# Side-chain edits in a minibinder against a Streptomyces aminoacyl carrier protein

The surface covered by the binder, on an aminoacyl carrier protein from an unclassified Streptomyces, centred on a helix bearing leucine, valine and serine, with glutamates toward one end. The flanking segments added further hydrophobic side chains and several charged ones.

Target sequence: MPYRGSVDEIMRSVAEAVRHHSARADAPASLPDADAPLKEAGLDSLALVGLLSHLEEHFAVFFPDRMLTRETFHSVRTVAEAVRELRGEG

Starting sequence of the 66-residue minibinder: SYRERAEALLREAADGDERLFRQIVDFLEAYGRQIADSGMSPEKVGPRLVSVAALMLDVAQANDNN

Computed backbone of the complex, before any changes:
Amino acid sequence: MPYRGSVDEIMRSVAEAVRHHSARADAPASLPDADAPLKEAGLDSLALVGLLSHLEEHFAVFFPDRMLTRETFHSVRTVAEAVRELRGEG
Amino acid sequence: SYRERAEALLREAADGDERLFRQIVDFLEAYGRQIADSGMSPEKVGPRLVSVAALMLDVAQANDNN
């Protein structure tokens, strides 16, 4: 059975991964806002590869090529929704 | 080859920063090993790396500085 608020848990894990891979943040006092653009959280092109690798390993998924877009990786929320779709799909 | 295509995209995304280019290449190679170890069939790894490299370039260009 999934944890309480499975979308919230996915979003927290994604936010933690974004913070971990942020090029600008090394003071992890708070998680990035769920709706803030990831580029504003310091996620440059290099950090994006690290984030992709982290999420695929952590959630045991592969993002399909159609999801490898700037829209999918726009914010913590959009990434979390993509993960939820991949894990909760039919 | 797919690896050569991916490297060309990564060079463009790094925009002449040789240190950044090497870091990106190293990360993408590690990513390729991870997806192969996680069960992606070998013939899909190369095209996947090209897709990821293209996304990195798109992000770099969209960030208004390249």
């Amino acid at each position: 059975m999934p944890y309480r608020g499975s979308v919230d848990e996915i979003m927290r894990s994604v936010a933690e991964a974004v913070r971990h891979h942020s090029a600008r943040a090394d003071a992890p006092a708070s998680l990035p806002d769920a709706d803030a653009p990831l580029k504003e959280a310091g996620l440059d092109s290099l950090a994006l590869v690290g984030l992709l690798s982290h999420l695929e390993e952590h959630f045991a998924v592969f993002f399909p090529d159609r999801m490898l877009t700037r829209e999918t990786f726009h914010s913590v929320r959009t990434v979390a929704e993509a993960v939820r779709e991949l894990r909760g799909e039919g | 080859s797919y690896r050569e295509r991916a490297e060309a995209l990564l060079r463009e995304a790094a925009d002449g920063d040789e240190r950044l280019f090497r870091q990106i290449v190293d990360f993408l190679e590690a990513y390729g090993r991870q997806i192969a170890d996680s069960g992606m069939s070998p013939e899909k790894v190369g095209p996947r790396l090209v897709s990821v490299a293209a996304l990195m370039l798109d992000v770099a260009q969209a960030n208004d500085n390249n």

Binder helix 2 lay along target L46, L52, S53 and E56, while helix 3 reached from target D65 toward R70 and K39. All structures and outcomes were computed rather than measured, so even the most plausible effects remain predictions. Each design made one edit to the template, the best design up to that point, and was compared with it.

## Design 1: A62Y

A62Y enlarged an alanine near the end of binder helix 3 that rested against target R70. Modelled in complex with the target, the variant was seemingly a stronger binder, and it became the template. The tyrosine met the same arginine, probably offering a broader surface to its long side chain and flat guanidinium group.

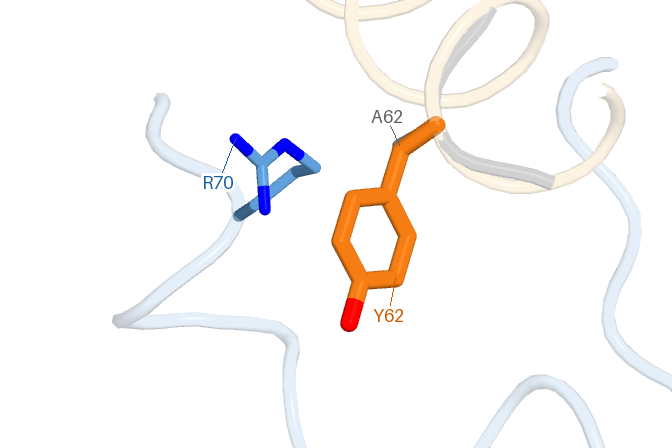
A62Y beside target R70, with the old side chain in gray, the new one in orange and target residues in blue. The close-ups each come from a single predicted structure, whose polar contacts are dashed; only those that persist from model to model count as bonds in the text.

## Design 2: Y31H

Y31H replaced a tyrosine in binder helix 2 that touched target L52, S53 and E56 and hydrogen-bonded to E56. With this edit made, binding was predicted to be far poorer. The histidine made only a hydrogen bond to target S53. Binder Q23 and F27 also left target L46, and binder Q34 lost its bond to the target S53 backbone. The smaller ring probably could not span the site.

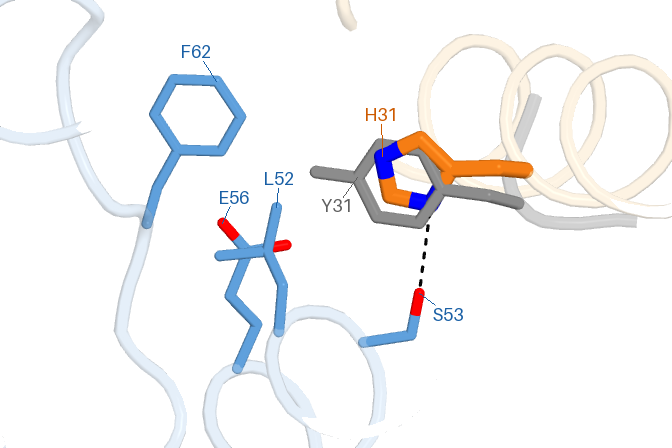
Y31H with target L52, S53, E56 and F62.

## Design 3: Y31I

Y31I put a branched aliphatic residue in place of the same tyrosine, which lay across target L52, S53 and E56. With it, the binder was expected to bind far less avidly. Isoleucine merely grazed target V49, and binder V52 parted from target L52. Hydrophobicity alone apparently could not replace a long ring tipped with a hydrogen-bond donor.

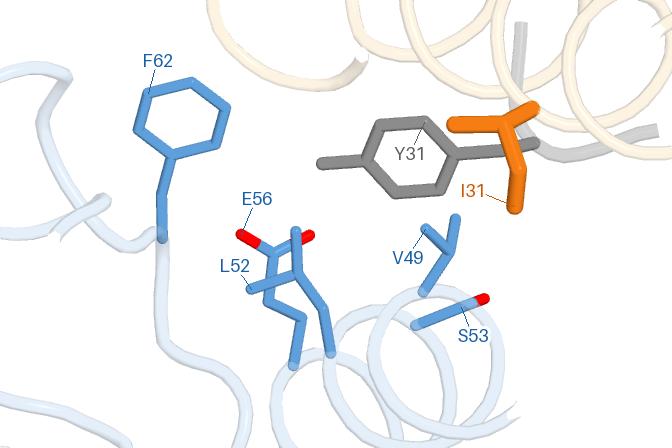
Y31I with target V49, L52, S53, E56 and F62.

## Design 4: V59Y

V59Y enlarged a valine in binder helix 3 that contacted target S45, L48 and R70. In the predictions, this binder underperformed the template. The tyrosine hydrogen-bonded to the backbone of target K39 and L43 and lay against K39, D44, S45 and L48. These additions may not have repaid the cost of accommodating a bulky ring and stripping water from its hydroxyl.

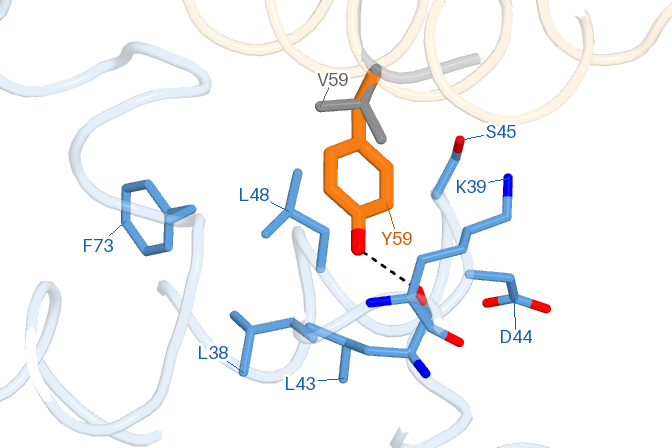
V59Y with target K39, L43, D44, S45 and L48.

## Design 5: L55F

L55F altered a leucine in binder helix 3 that sat among target L48, L68, T69 and F73. The variant was computed to perform better than the template and was carried forward. Phenylalanine kept all those partners except L48. Elsewhere, binder F27, V52 and M56 gained target S53, V49 and L46, respectively, while binder Q23 left target L46 and binder Y31 left target L52. The benefit could have come from the ring's fit in this largely hydrophobic patch or from the wider rearrangement.

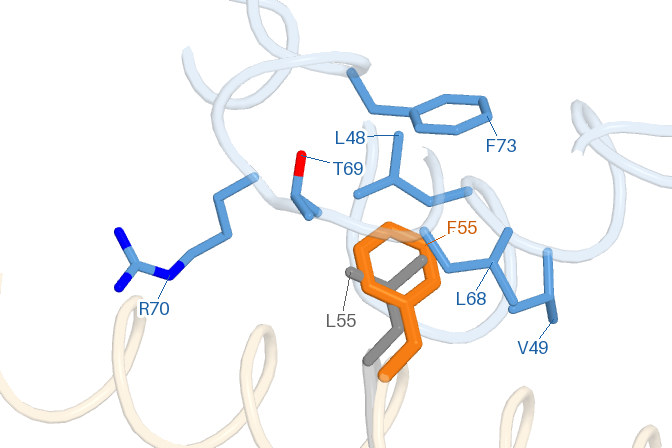
L55F among target L48, L68, T69 and F73.

## Design 6: Y62A

Y62A removed the binder ring lying against target R70, now with F55 present. The modelled variant appeared to be a weaker binder. Alanine still touched the arginine, but the backbone of binder N66 lost a hydrogen bond to target K39. As in the first design, the larger contact surface seemed to matter.

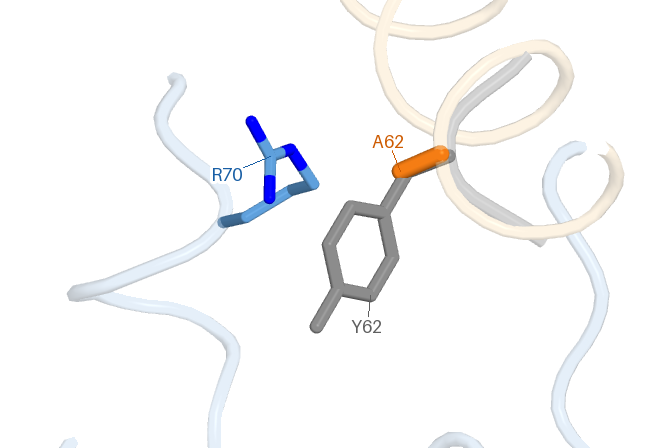
Y62A beside target R70.

## Design 7: V52F

V52F introduced a ring in binder helix 3 where valine touched target V49. With this change, predicted binding was poorer. Phenylalanine reached target V49 and L52, and binder F55 gained target L48 and L52, but binder Q34 lost a hydrogen bond to target S53. The extra bulk may have disturbed the fit of the neighbouring helix.

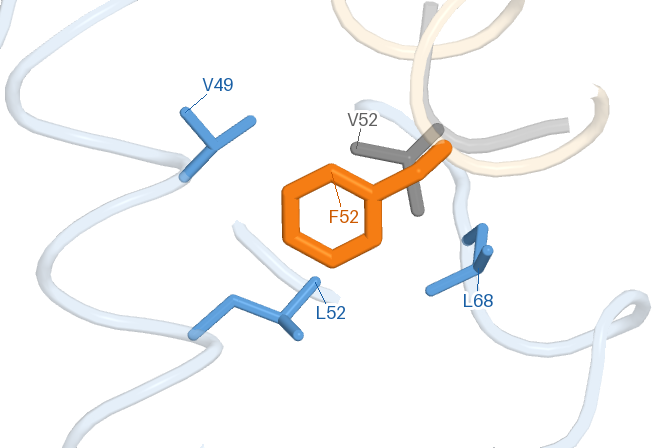
V52F with target V49, L52 and L68.

## Design 8: I35D

I35D placed a negative charge in binder helix 2, where isoleucine lightly brushed target E56 and F62. The resulting binder was expected to hold the target less avidly. Aspartate sat close to target E56, which suggested repulsion between the carboxylates, and binder Q34 lost its bond to the target S53 backbone.

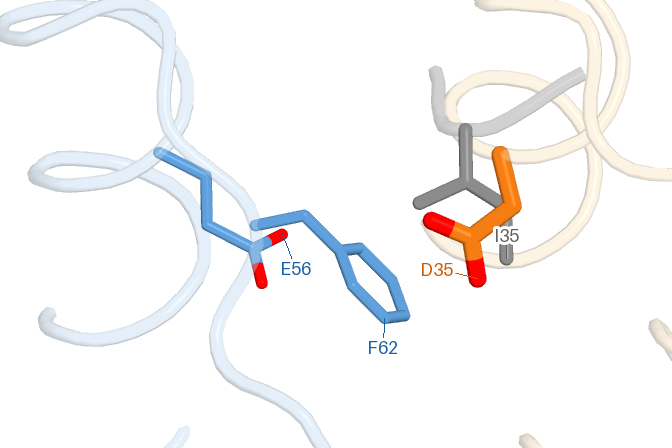
I35D with target E56 and F62.

## Design 9: V59Y in the presence of F55

V59Y was next made in the template carrying F55, where the valine touched target S45 and L48. The binder was predicted to underperform the template by a wide margin. Tyrosine bonded to the target L43 backbone and contacted L43, D44, S45 and L48. However, binder M56 left target L46 and binder N66 lost its bond to target K39, consistent with a ring too large for this position.

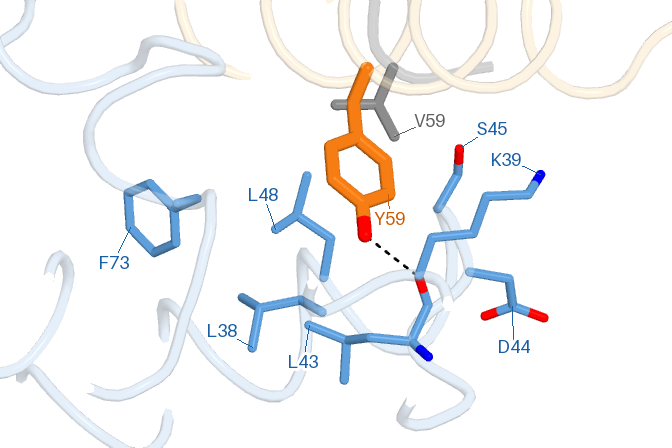
V59Y with target K39, L43, D44, S45 and L48.

## Design 10: Q34N

Q34N shortened a glutamine in binder helix 2 that hydrogen-bonded to the side chain and backbone of target S53 and leaned on E57. The variant performed on par with the template in the predictions and was not carried forward. Asparagine only just reached target S53 and E57. The lost bonds probably contributed little overall, perhaps because water could satisfy the same groups.

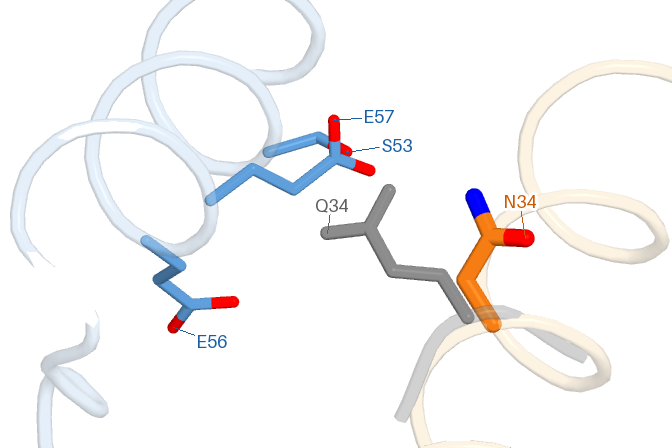
Q34N with target S53, E56 and E57.

## Design 11: F27A

F27A removed a ring in binder helix 2 that covered target L46, V49, G50 and S53. Modelled with the target, the variant was seemingly a stronger binder, and it became the template. Alanine barely reached target L46 and V49, but binder Q23 and I24 settled onto target L46 and binder Y31 regained target L52. Binder V52 and M56 lost target V49 and L46, respectively. The ring may have been holding helix 2 away from a better seating.

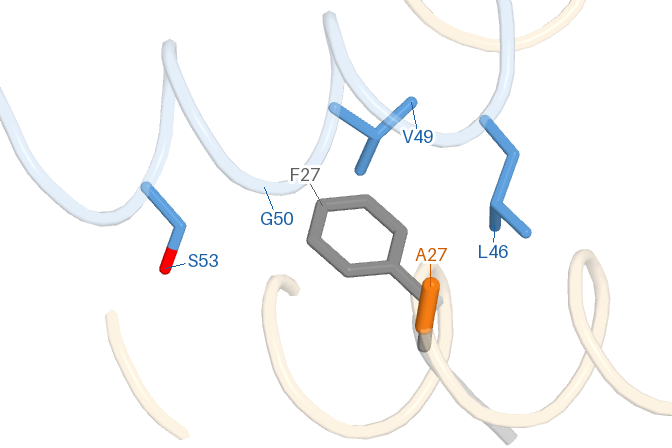
F27A with target L46, V49, G50 and S53.

## Design 12: I35L

I35L changed the branching of a binder side chain that now only skimmed target E56. With this edit made, binding was predicted to be comparable, and isoleucine was retained. Leucine made glancing contact with target E56 and F62. This position seemed to accept either uncharged isomer, in contrast to aspartate.

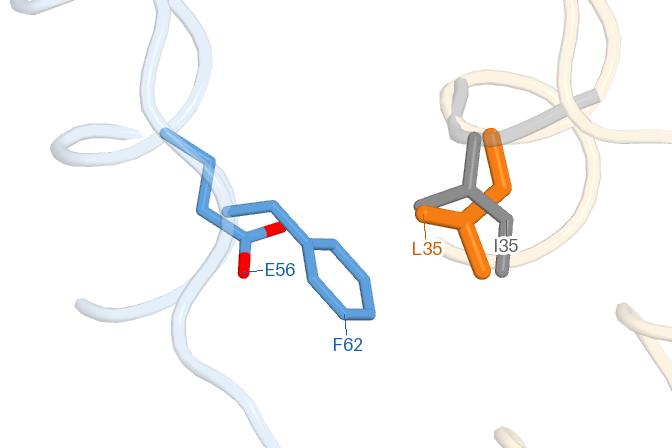
I35L with target E56 and F62.

## Design 13: Y62H

Y62H exchanged the binder tyrosine on target R70 for a smaller, more polar ring. With it, the binder was expected to bind less avidly. Histidine kept the contact and added a hydrogen bond to the arginine, which apparently did not compensate for losing the broader aromatic face.

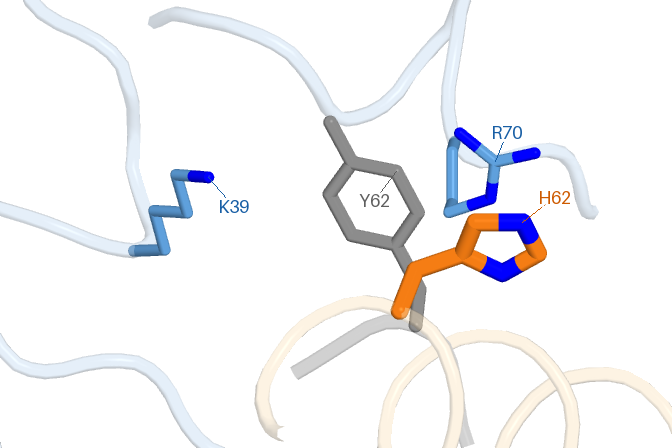
Y62H with target K39 and R70.

## Design 14: Y62T

Y62T substituted a short hydroxyl-bearing residue for the same tyrosine on target R70. In the calculations, this binder underperformed the template. Threonine also touched the arginine and hydrogen-bonded to it, suggesting that the value of tyrosine lay in its ring more than in its capacity for hydrogen bonding.

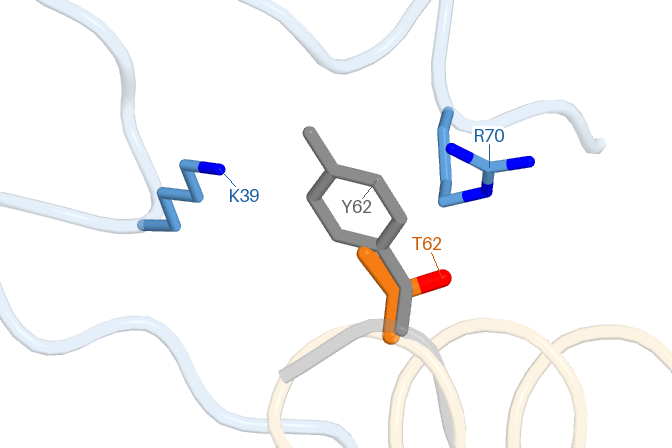
Y62T with target K39 and R70.

## Design 15: M56T

M56T shortened a methionine in binder helix 3 that lay against target S45 and V49. The variant was predicted to perform on par with the template, which kept its methionine. Threonine touched only target S45, so the reach to V49 appeared dispensable.

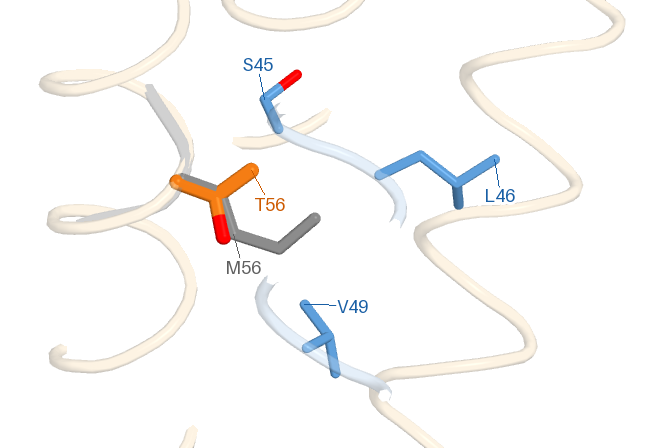
M56T with target S45, L46 and V49.

## Design 16: F55L

F55L restored the starting leucine, now with binder A27 present, in place of the ring contacting target L68, T69 and F73. The modelled variant was seemingly no different as a binder, and phenylalanine stayed. Leucine held those contacts and added target L48. Binder Y31 gained target V49, the binder M56 backbone bonded to target S45, and binder V59 traded target S45 and L48 for R70. The earlier advantage of phenylalanine may therefore have depended on the residue at binder position 27.

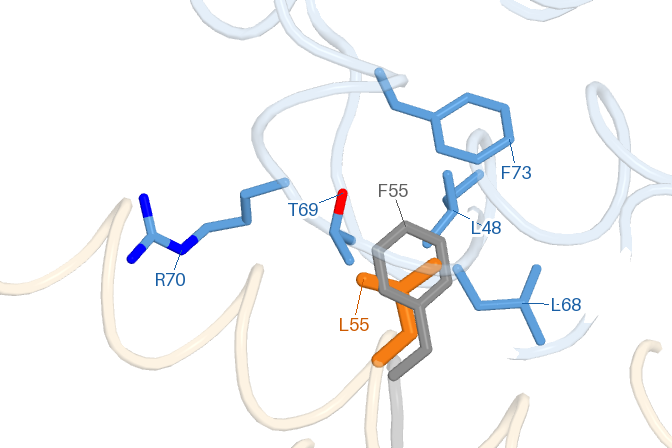
F55L among target L48, L68, T69, R70 and F73.

## Design 17: V59Y in the presence of A27

V59Y was made in the template carrying A27, where the valine still rested on target S45 and L48. With the edit in place, binding was expected to be poorer. Tyrosine bonded to the target L43 backbone and touched L43, D44 and L48. Similar outcomes in three templates pointed to a local mismatch, most plausibly one of size.

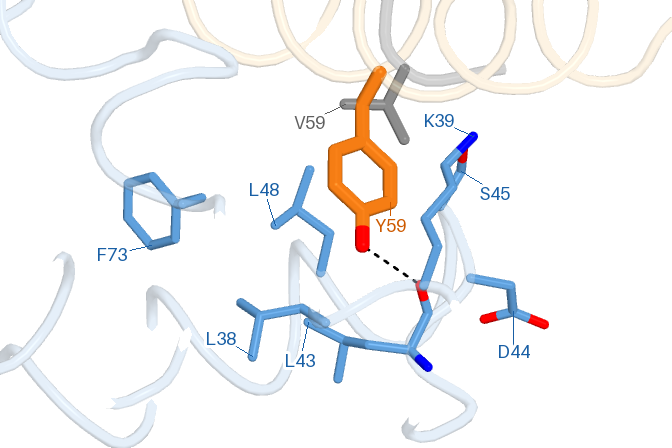
V59Y with target L43, D44, S45 and L48.

## Design 18: Y62L

Y62L replaced the binder tyrosine against target R70 with a sizeable aliphatic residue. With it, the binder was predicted to engage the target less avidly. Leucine still met the arginine, although binder V59 left target S45 and binder N63 left target K39. Nonpolar bulk seemed insufficient, perhaps because leucine cannot form a cation–π interaction.

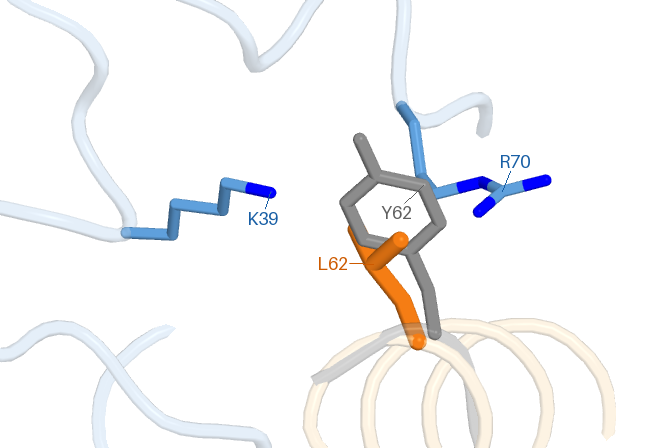
Y62L with target K39 and R70.

## Design 19: S51T

S51T added a methyl group to a serine in binder helix 3 that hydrogen-bonded to target D65. This binder matched the template in predicted binding, and the edit was not kept. Threonine rested against the aspartate without the bond, which was presumably either minor or offset by the new packing.

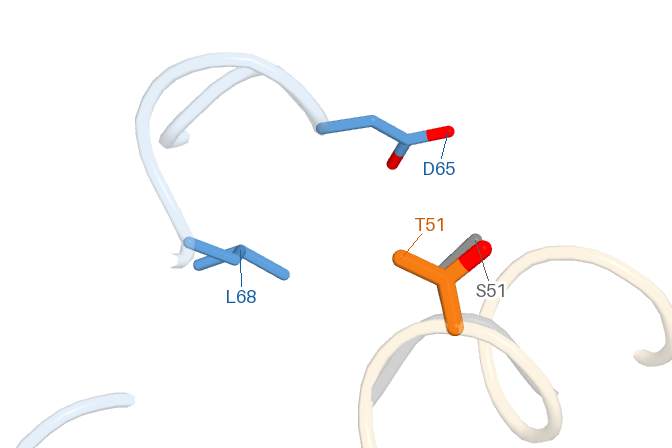
S51T with target D65 and L68.

## The design combining F27A, L55F and A62Y

The best design overall carried F27A, L55F and A62Y. It was predicted to bind far better than the starting design, and its interface was modelled with confidence.

Final sequence: SYRERAEALLREAADGDERLFRQIVDALEAYGRQIADSGMSPEKVGPRLVSVAAFMLDVAQYNDNN

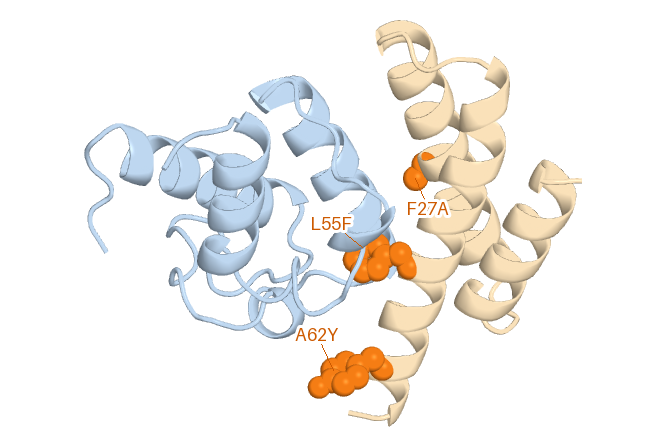
The whole final complex, with the target in pale blue, the binder in pale orange and the side chains that differ from the start as orange spheres.

## What the predictions favored

The predictions favored tyrosine at two binder positions. At 31, it spanned target L52, S53 and E56 and hydrogen-bonded to the glutamate, and both replacements fared far worse. At 62, it lay against target R70 and surpassed alanine, histidine, threonine and leucine. Position 55 suited a large hydrophobic residue facing target L68, T69 and F73, with phenylalanine and leucine comparable once position 27 was alanine. Binder R48 formed salt bridges with target E56 and D65, as did binder D58 with target R70, although neither was edited to test its importance.

Elsewhere, smaller side chains were favored: alanine at binder position 27 and valine at 52 and 59. The modest changes made at 34, 51 and 56 were tolerated, as was leucine at 35. The features to avoid, according to the predictions, were large aromatic rings at 27, 52 and 59, even where they added contacts, and a negative charge at 35 beside target E56.